Designing a nanobody against FimB

How does a binder grip a surface where greasy side chains, exposed backbone and charged groups lie side by side? This site on the type 1 fimbriae regulatory protein FimB mixes all three across helices, loops and a stretch of strand. Covering a nonpolar group is generally favorable, but a polar group stripped of water needs a new partner.

The target sequence is: MKNKADNKKRNFLTHSEIESLLKAANTGPHAARNYCLTLLCFIHGFRASEICRLRISDIDLKAKCIYIHRLKKGFSTTHPLLNKEVQALKNWLSIRTSYPHAESEWVFLSRKGNPLSRQQFYHIISTSGGNAGLSLEIHPHMLRHSCGFALANMGIDTRLIQDYLGHRNIRHTVWYTASNAGRFYGIWDRARGRQRHAVL

The starting nanobody, of 120 residues, is: QVQLQESGGGLVQPGGSLRLSCAASGFTLSNYAMYWVRQAPEKGLEWVSTIYQNVGIIYYKDSVKGRFTVSRDNAKNTLYLQMNSLKPEDAAQYYCAARKLGSPDRRDYRGQGTQVTVSS

Computed backbone of the complex, before any changes:
């Protein structure tokens, strides 16, 4: 598969590609930072500018929640944290104490202790993609699109995905649901995700 | 009304110790990230230490590591700064401050401060 033009047009990563990206990010001298950064960006659908502005005060590990301040006129929401994210954050924040200027309120710091820039985040994601052997050229916005695609593939309804990502315009959310052939799986089945609310 | 009240400042000789207290009223301390800043005459505010209870981590300015210890008593709604091996450069007005956890509110609440003087 050497046709890079086809890969350049896909703007999201598959589950296996996300797993490969996370494994590659979890290497090298900044492994704890890069793994945590990539995981949070995918799970919560952060834009690059949003995750680079994440503050330690936005996280509550006891309550397992995170405040997502959305930019570009999106609405901000609070999301639950997965157990693997809690572990990644604990690990990164422990190692972060040895970075220069660890007193900074920003969760993600550069090697020199500055708030991580969008350009540095782009470089981290692109390098991780290359190290993972992915045929796609990986950009940070693809992680946000991957979040939307993954939720749609799990059968999560369009409105819930819209709210989760902070979309003002449902058209972007409809794209994720429309491009997922699996969304019709289990449509006549009581066990599909929407019925989890009814079972409770 | 949210209030922070610092106390425990005073005059101490170099090498001495003081324990500062910061009593909070009008809010529950455990819902806030708490920190200490200080200001020497004709200087700007200087960060000293932060306790992020939301992530269970304490950060210290390099120049005070090993000498200062932050702790808190959530039942008393009080933050403490134990200062050991004090130096003349530690002399300043010390303030405690708070920022609400998990909130878009970016306001910091700060007390009136307590004076620490280290005689030379």
């Amino acid at each position: 598969m050497k046709n890079k033009a086809d890969n350049k047009k896909r703007n999201f990563l598959t589950h296996s590609e996300i797993e490969s990206l996370l494994k590659a990010a979890n290497t090298g001298p900044h492994a704890a930072r890069n793994y945590c950064l990539t995981l949070l960006c995918f799970i919560h659908g952060f834009r690059a500018s949003e995750i680079c502005r994440l503050r330690i005060s936005d996280i509550d590990l006891k309550a397992k929640c995170i405040y997502i301040h959305r930019l570009k006129k999106g609405f901000s929401t609070t999301h639950p944290l997965l157990n693997k994210e809690v572990q990644a954050l604990k690990n990164w924040l422990s190692i972060r104490t040895s970075y220069p200027h660890a007193e900074s309120e920003w969760v993600f710091l550069s090697r020199k202790g500055n708030p991580l820039s969008r350009q540095q985040f782009y470089h981290i994601i692109s390098t991780s993609g290359g190290n993972a052997g992915l045929s796609l050229e990986i950009h940070p916005h693809m992680l946000r699109h991957s979040c939307g695609f993954a939720l749609a593939n799990m059968g999560i309804d369009t409105r819930l995905i819209q709210d989760y990502l902070g979309h003002r315009n449902i058209r972007h959310t409809v794209w994720y649901t429309a491009s997922n052939a699996g969304r019709f799986y289990g449509i006549w089945d009581r066990a599909r995700g929407r019925q989890r609310h009814a079972v409770l | 009304q949210v209030q922070l009240q610092e106390s425990g400042g005073g005059l101490v000789q170099p090498g001495g110790s003081l324990r500062l207290s910061c009593a909070a009223s009008g809010f529950t301390l455990s819902n806030y990230a708490m920190y200490w800043v200080r200001q020497a005459p004709e200087k700007g505010l200087e960060w000293v230490s932060t306790i992020y209870q939301n992530v269970g981590i304490i950060y210290y300015k390099d120049s005070v590591k090993g000498r200062f210890t932050v702790s808190r008593d959530n039942a008393k709604n009080t933050l403490y700064l134990q200062m050991n091996s004090l130096k003349p450069e530690d002399a300043a007005q010390y303030y405690c401050a708070a920022r609400k956890l998990g909130s878009p509110d970016r306001r910091d609440y700060r007390g009136q401060g307590t004076q620490v003087t280290v005689s030379s």

Numbering runs sequentially along each chain and follows no antibody scheme. All structures and outcomes here are computed, and none has been checked by experiment. The starting binder meets FimB mainly through its CDR2 and CDR3 loops. Each round makes one substitution in the current lead, meaning the best design so far.

We begin with leucine in place of Asn54, in CDR2. In this variant, predicted binding is far weaker than in the starting design. Asn54 hydrogen-bonds to the backbone of the target's Ile56 and Ile59, while its own backbone pairs with that of FimB's Leu61. With leucine, the complex cannot be modelled reliably. Leucine is similar in size but has no polar side-chain group, so it probably leaves the target's backbone unsatisfied. Asn54 stays.

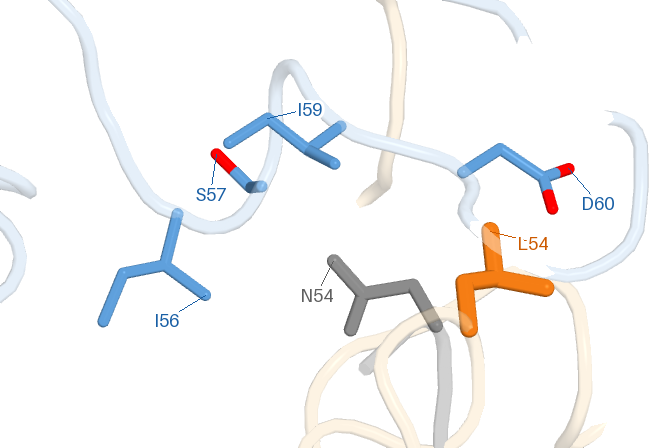
Leucine in place of Asn54 near FimB's Ile56, Ser57, Ile59 and Asp60, with the old side chain gray, the new one orange and the target's residues blue. Each close-up shows one of several predicted models, with close polar atoms joined by dashes; the text follows the consensus of the predictions, so the two can differ.

Next comes threonine in place of Tyr52, also in CDR2. The prediction flags a large loss of affinity. The tyrosine rests against the target's Ile56, whereas the threonine variant finds no convincing placement. A short side chain probably cannot cover that isoleucine as a broad ring does. Tyr52 is kept.

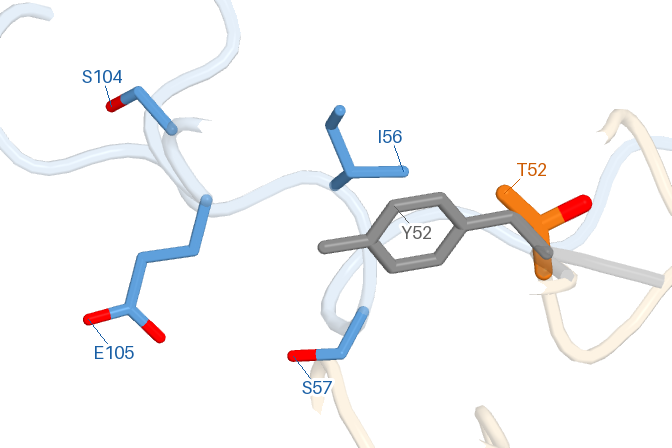
Threonine in place of Tyr52, laid onto the earlier design's pose, near FimB's Ile56, Ser57 and Glu105.

Round three puts asparagine in place of Tyr59, in CDR2. Against the current lead, this variant loses on predicted affinity. Tyr59 lies against the target's Ile56, Thr97 and Ala102 and hydrogen-bonds to its Arg96. With asparagine the binder's position becomes uncertain, which suggests that a small polar amide suits this largely nonpolar patch poorly. The lead is unchanged.

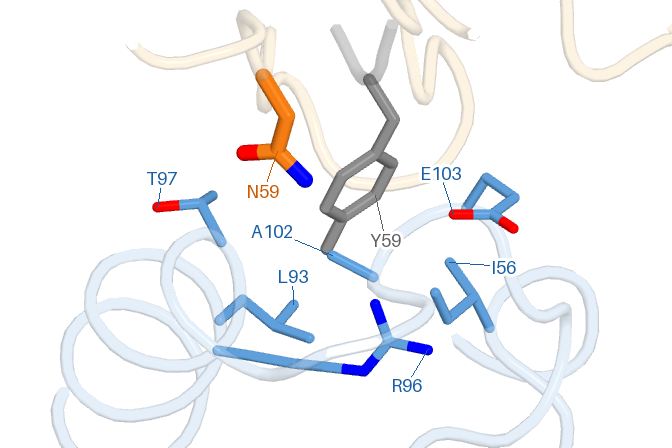
Asparagine in place of Tyr59, near FimB's Ile56, Arg96, Thr97 and Ala102.

Now consider glycine in place of Ser103, in CDR3. Modelled binding is stronger than in the current lead. The serine has no lasting contact with FimB, and the glycine only grazes the target's Arg55 and Tyr67. Such faint contacts explain little, but glycine allows backbone angles that other residues resist and may let the loop settle more comfortably. Gly103 is carried forward.

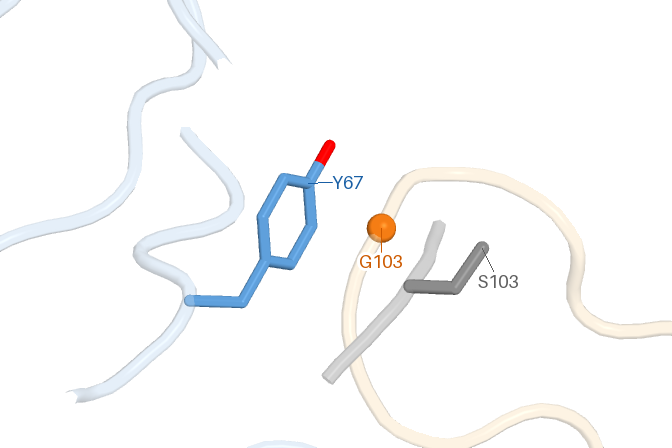
Glycine in place of Ser103, near FimB's Tyr67.

Round five tries leucine in place of Asp108, in CDR3. The prediction points to a loss of affinity. Neither residue makes steady contact with FimB, yet the binder's Val55 loses its contacts with the target's Ile56 and Ile59. The effect appears indirect, and the contacts do not show how it travels. Asp108 stays.

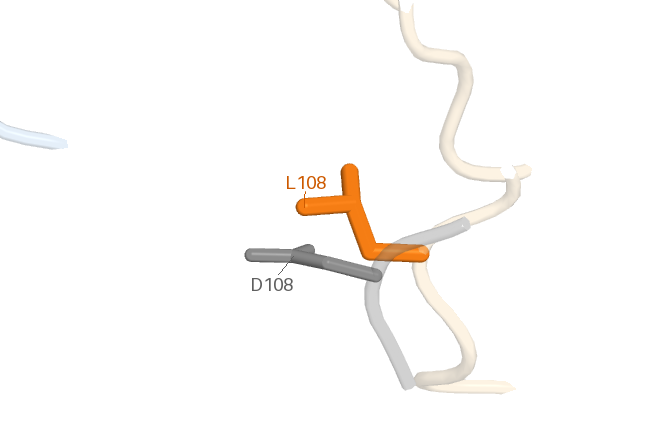
Leucine in place of Asp108, with no target residue close enough to draw.

We return to CDR2 with valine in place of Tyr59. Against the current lead, this variant roughly ties on predicted affinity. Valine keeps only the contact with the target's Ala102, giving up those with its Ile56 and Thr97 and the hydrogen bond to its Arg96. Set beside the asparagine result, this suggests that nonpolar character matters more here than the ring or its hydroxyl. The lead retains Tyr59.

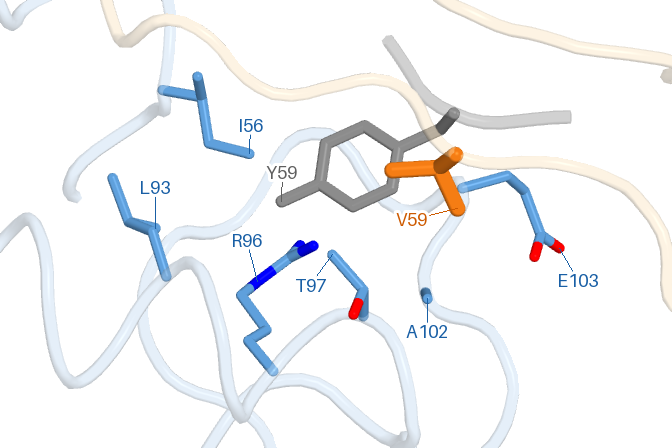
Valine in place of Tyr59, near FimB's Ile56, Arg96, Thr97 and Ala102.

Round seven puts histidine in place of Arg106, in CDR3. Computed binding is about as strong as in the current lead. Arg106 leans on the target's Arg55, bringing like charges together. Histidine, usually neutral, keeps that contact and hydrogen-bonds to FimB's Arg55 and Ser57. However, the binder's Tyr59 loses its hydrogen bond to the target's Arg96, so gains and losses may cancel. Arg106 remains.

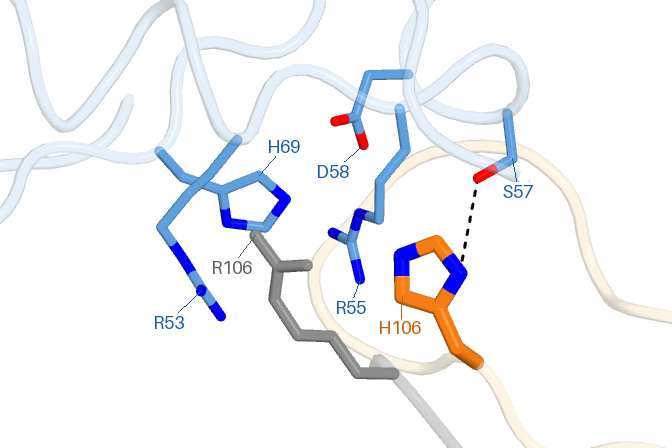
Histidine in place of Arg106, near FimB's Arg55, Ser57 and Asp58.

Round eight repeats leucine in place of Asn54, now with Gly103 present. The prediction flags a loss of affinity. Where asparagine bonds to the backbone of FimB's Ile56, Ile59 and Leu61, leucine again yields no dependable complex. The change in CDR3 apparently does not remove the need for a polar group here, and Asn54 stays.

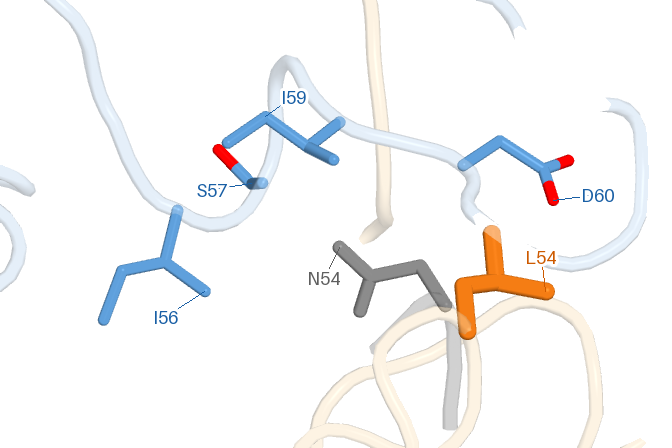
Leucine in place of Asn54, near FimB's Ile56, Ser57, Ile59 and Asp60.

Next is leucine in place of Gly102, in CDR3. Against the current lead, this variant wins on predicted affinity. Glycine offers only a backbone hydrogen bond to the backbone of the target's Ser57. Leucine preserves it and lays a side chain across FimB's Asp58, Ile59 and Cys65, while the binder's Arg99 gains a contact with that same serine. The added buried surface is the likely benefit. Leu102 joins Gly103 in the lead.

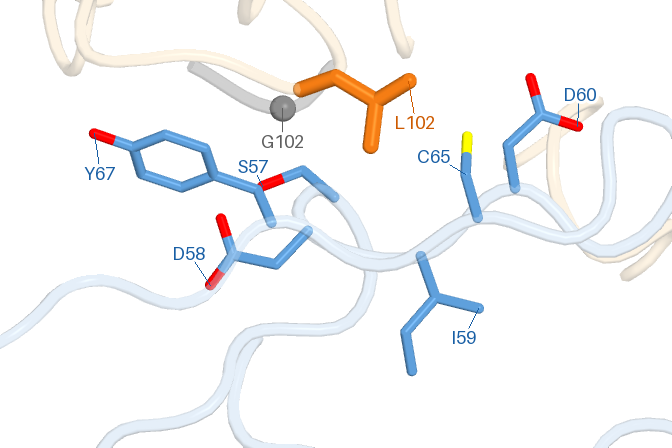
Leucine in place of Gly102, near FimB's Ser57, Asp58, Ile59 and Cys65.

Round ten puts proline in place of Arg99, in CDR3. Predicted binding is far weaker than in the current lead. Although close to the target's positive Arg55, Arg99 touches FimB's Ser57 and Glu105 and forms a salt bridge with the glutamate. The proline variant cannot be placed with confidence. Proline removes the charge and also constrains the backbone, and either could be responsible. Arg99 is kept.

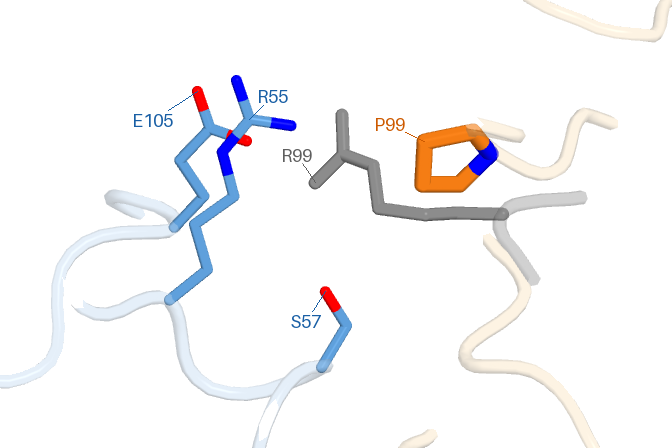
Proline in place of Arg99, laid onto the earlier design's pose, near FimB's Arg55, Ser57 and Glu105.

Now take serine in place of Tyr52, in CDR2. The prediction signals a large drop in affinity. The ring that covers the target's Ile56 is gone, and no trustworthy arrangement emerges. Serine and threonine both carry a hydroxyl, so what they lack is probably tyrosine's reach and aromatic surface. Tyr52 stays.

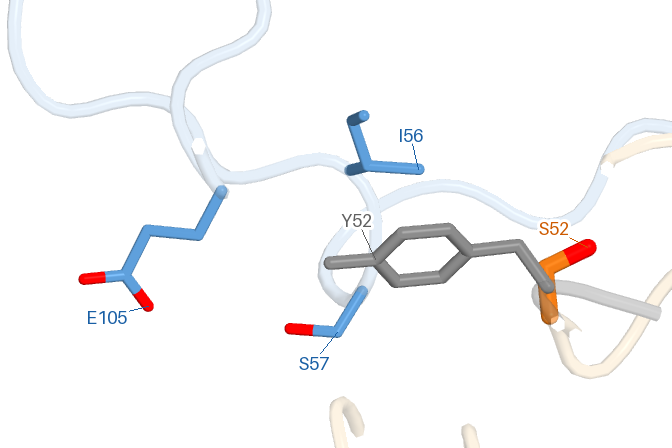
Serine in place of Tyr52, laid onto the earlier design's pose, near FimB's Ile56, Ser57 and Glu105.

Round twelve tries asparagine in place of Leu102. Against the current lead, this variant loses on computed affinity. The backbone bond to the target's Ser57 survives, but the contacts with its Asp58, Ile59 and Cys65 disappear. A new hydrogen bond from the binder's Tyr59 to the backbone of FimB's Leu93 does not appear to compensate. Together with glycine, this argues for nonpolar bulk at the position. Leu102 remains.

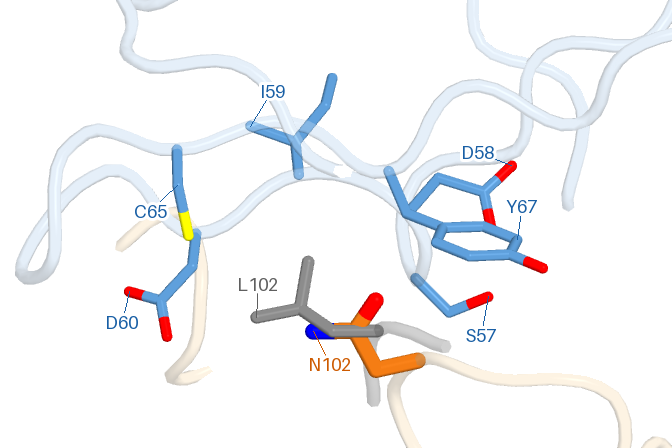
Asparagine in place of Leu102, near FimB's Ser57, Asp58, Ile59 and Cys65.

Next comes histidine in place of Asn54. Modelled binding is about as strong as in the current lead. Histidine preserves the hydrogen bonds to the backbone of FimB's Ile56, Ile59 and Leu61, and also touches its Asp60. Elsewhere the binder's Leu102 reaches the target's Ile66, while the binder's Val55 and Tyr59 lose touch with FimB's Ile59 and Thr97, respectively. Unlike leucine, histidine can donate a side-chain hydrogen bond, which probably lets it stand in. The lead keeps Asn54.

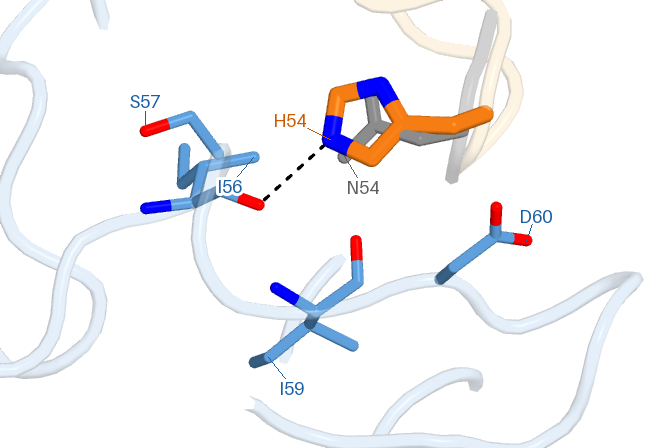
Histidine in place of Asn54, near FimB's Ile56, Ser57, Ile59 and Asp60.

Round fourteen puts methionine in place of Val55, in CDR2. The prediction flags a large loss of affinity. Both side chains sit among the target's Ile56, Ile59, Leu61 and Leu93, so the contacts alone do not explain it. The longer, more flexible methionine may crowd a hollow that compact valine fits. Val55 stays.

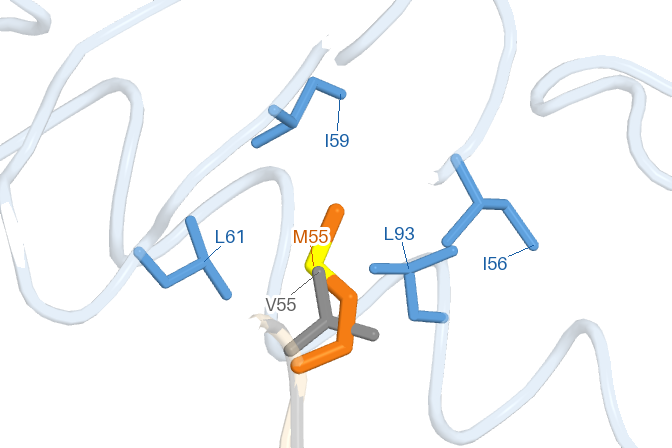
Methionine in place of Val55, near FimB's Ile56, Ile59, Leu61 and Leu93.

Round fifteen tries phenylalanine in place of Leu29, in CDR1. Against the current lead, this variant wins on predicted affinity. Neither residue has a steady contact with FimB. The binder's Tyr59 trades its hydrogen bond to the target's Arg96 for one to the backbone of the target's Leu93, which hardly explains the gain. Perhaps the ring supports the binding loops from within the nanobody. Phe29 is carried forward.

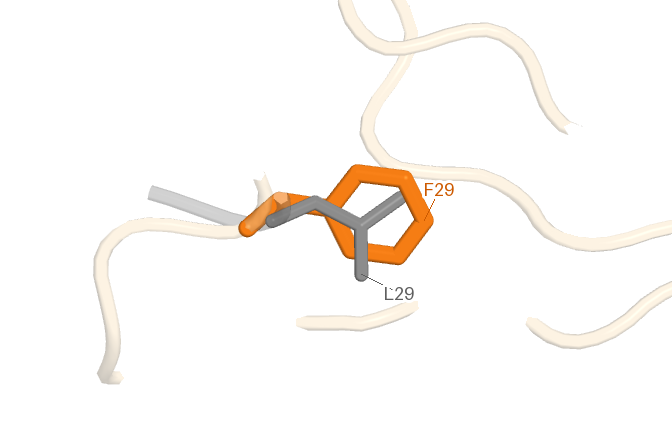
Phenylalanine in place of Leu29, with no target residue close enough to draw.

The best design overall combines Phe29, Leu102 and Gly103. Its interface is modelled with confidence, and its predicted binding is far better than that of the start.

Its sequence is: QVQLQESGGGLVQPGGSLRLSCAASGFTFSNYAMYWVRQAPEKGLEWVSTIYQNVGIIYYKDSVKGRFTVSRDNAKNTLYLQMNSLKPEDAAQYYCAARKLLGPDRRDYRGQGTQVTVSS

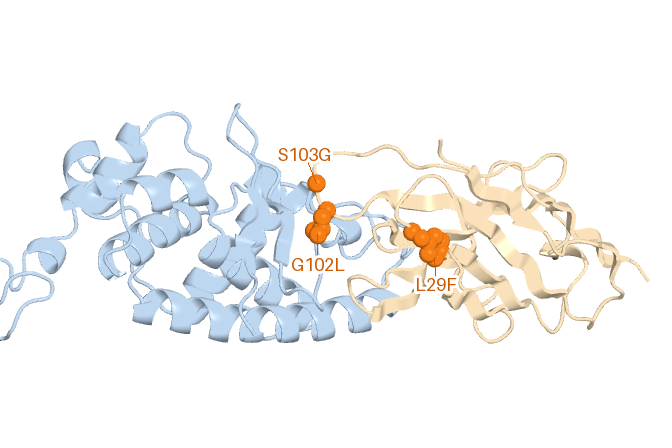
The whole final complex, with FimB pale blue, the nanobody pale orange and the side chains that differ from the start as orange spheres.

What, then, does FimB want from a binder? In CDR2, the predictions favor a close fit around the target's Ile56: tyrosine at binder position 52, a hydrogen-bond donor such as asparagine or histidine at 54, compact valine at 55, and nonpolar surface from tyrosine or valine at 59. They disfavor small hydroxyl side chains at 52, leucine at 54, methionine at 55 and asparagine at 59.

In CDR3, the predictions favor arginine over proline at 99, leucine over glycine or asparagine at 102, and glycine over serine at 103, while arginine and histidine serve about equally at 106. Away from the interface, they prefer phenylalanine at 29 and aspartate at 108 to leucine at either. On this modelled surface, added nonpolar bulk is favored where it covers open target surface, and is best avoided where it replaces a partner for the target's backbone or enlarges a side chain that already fits.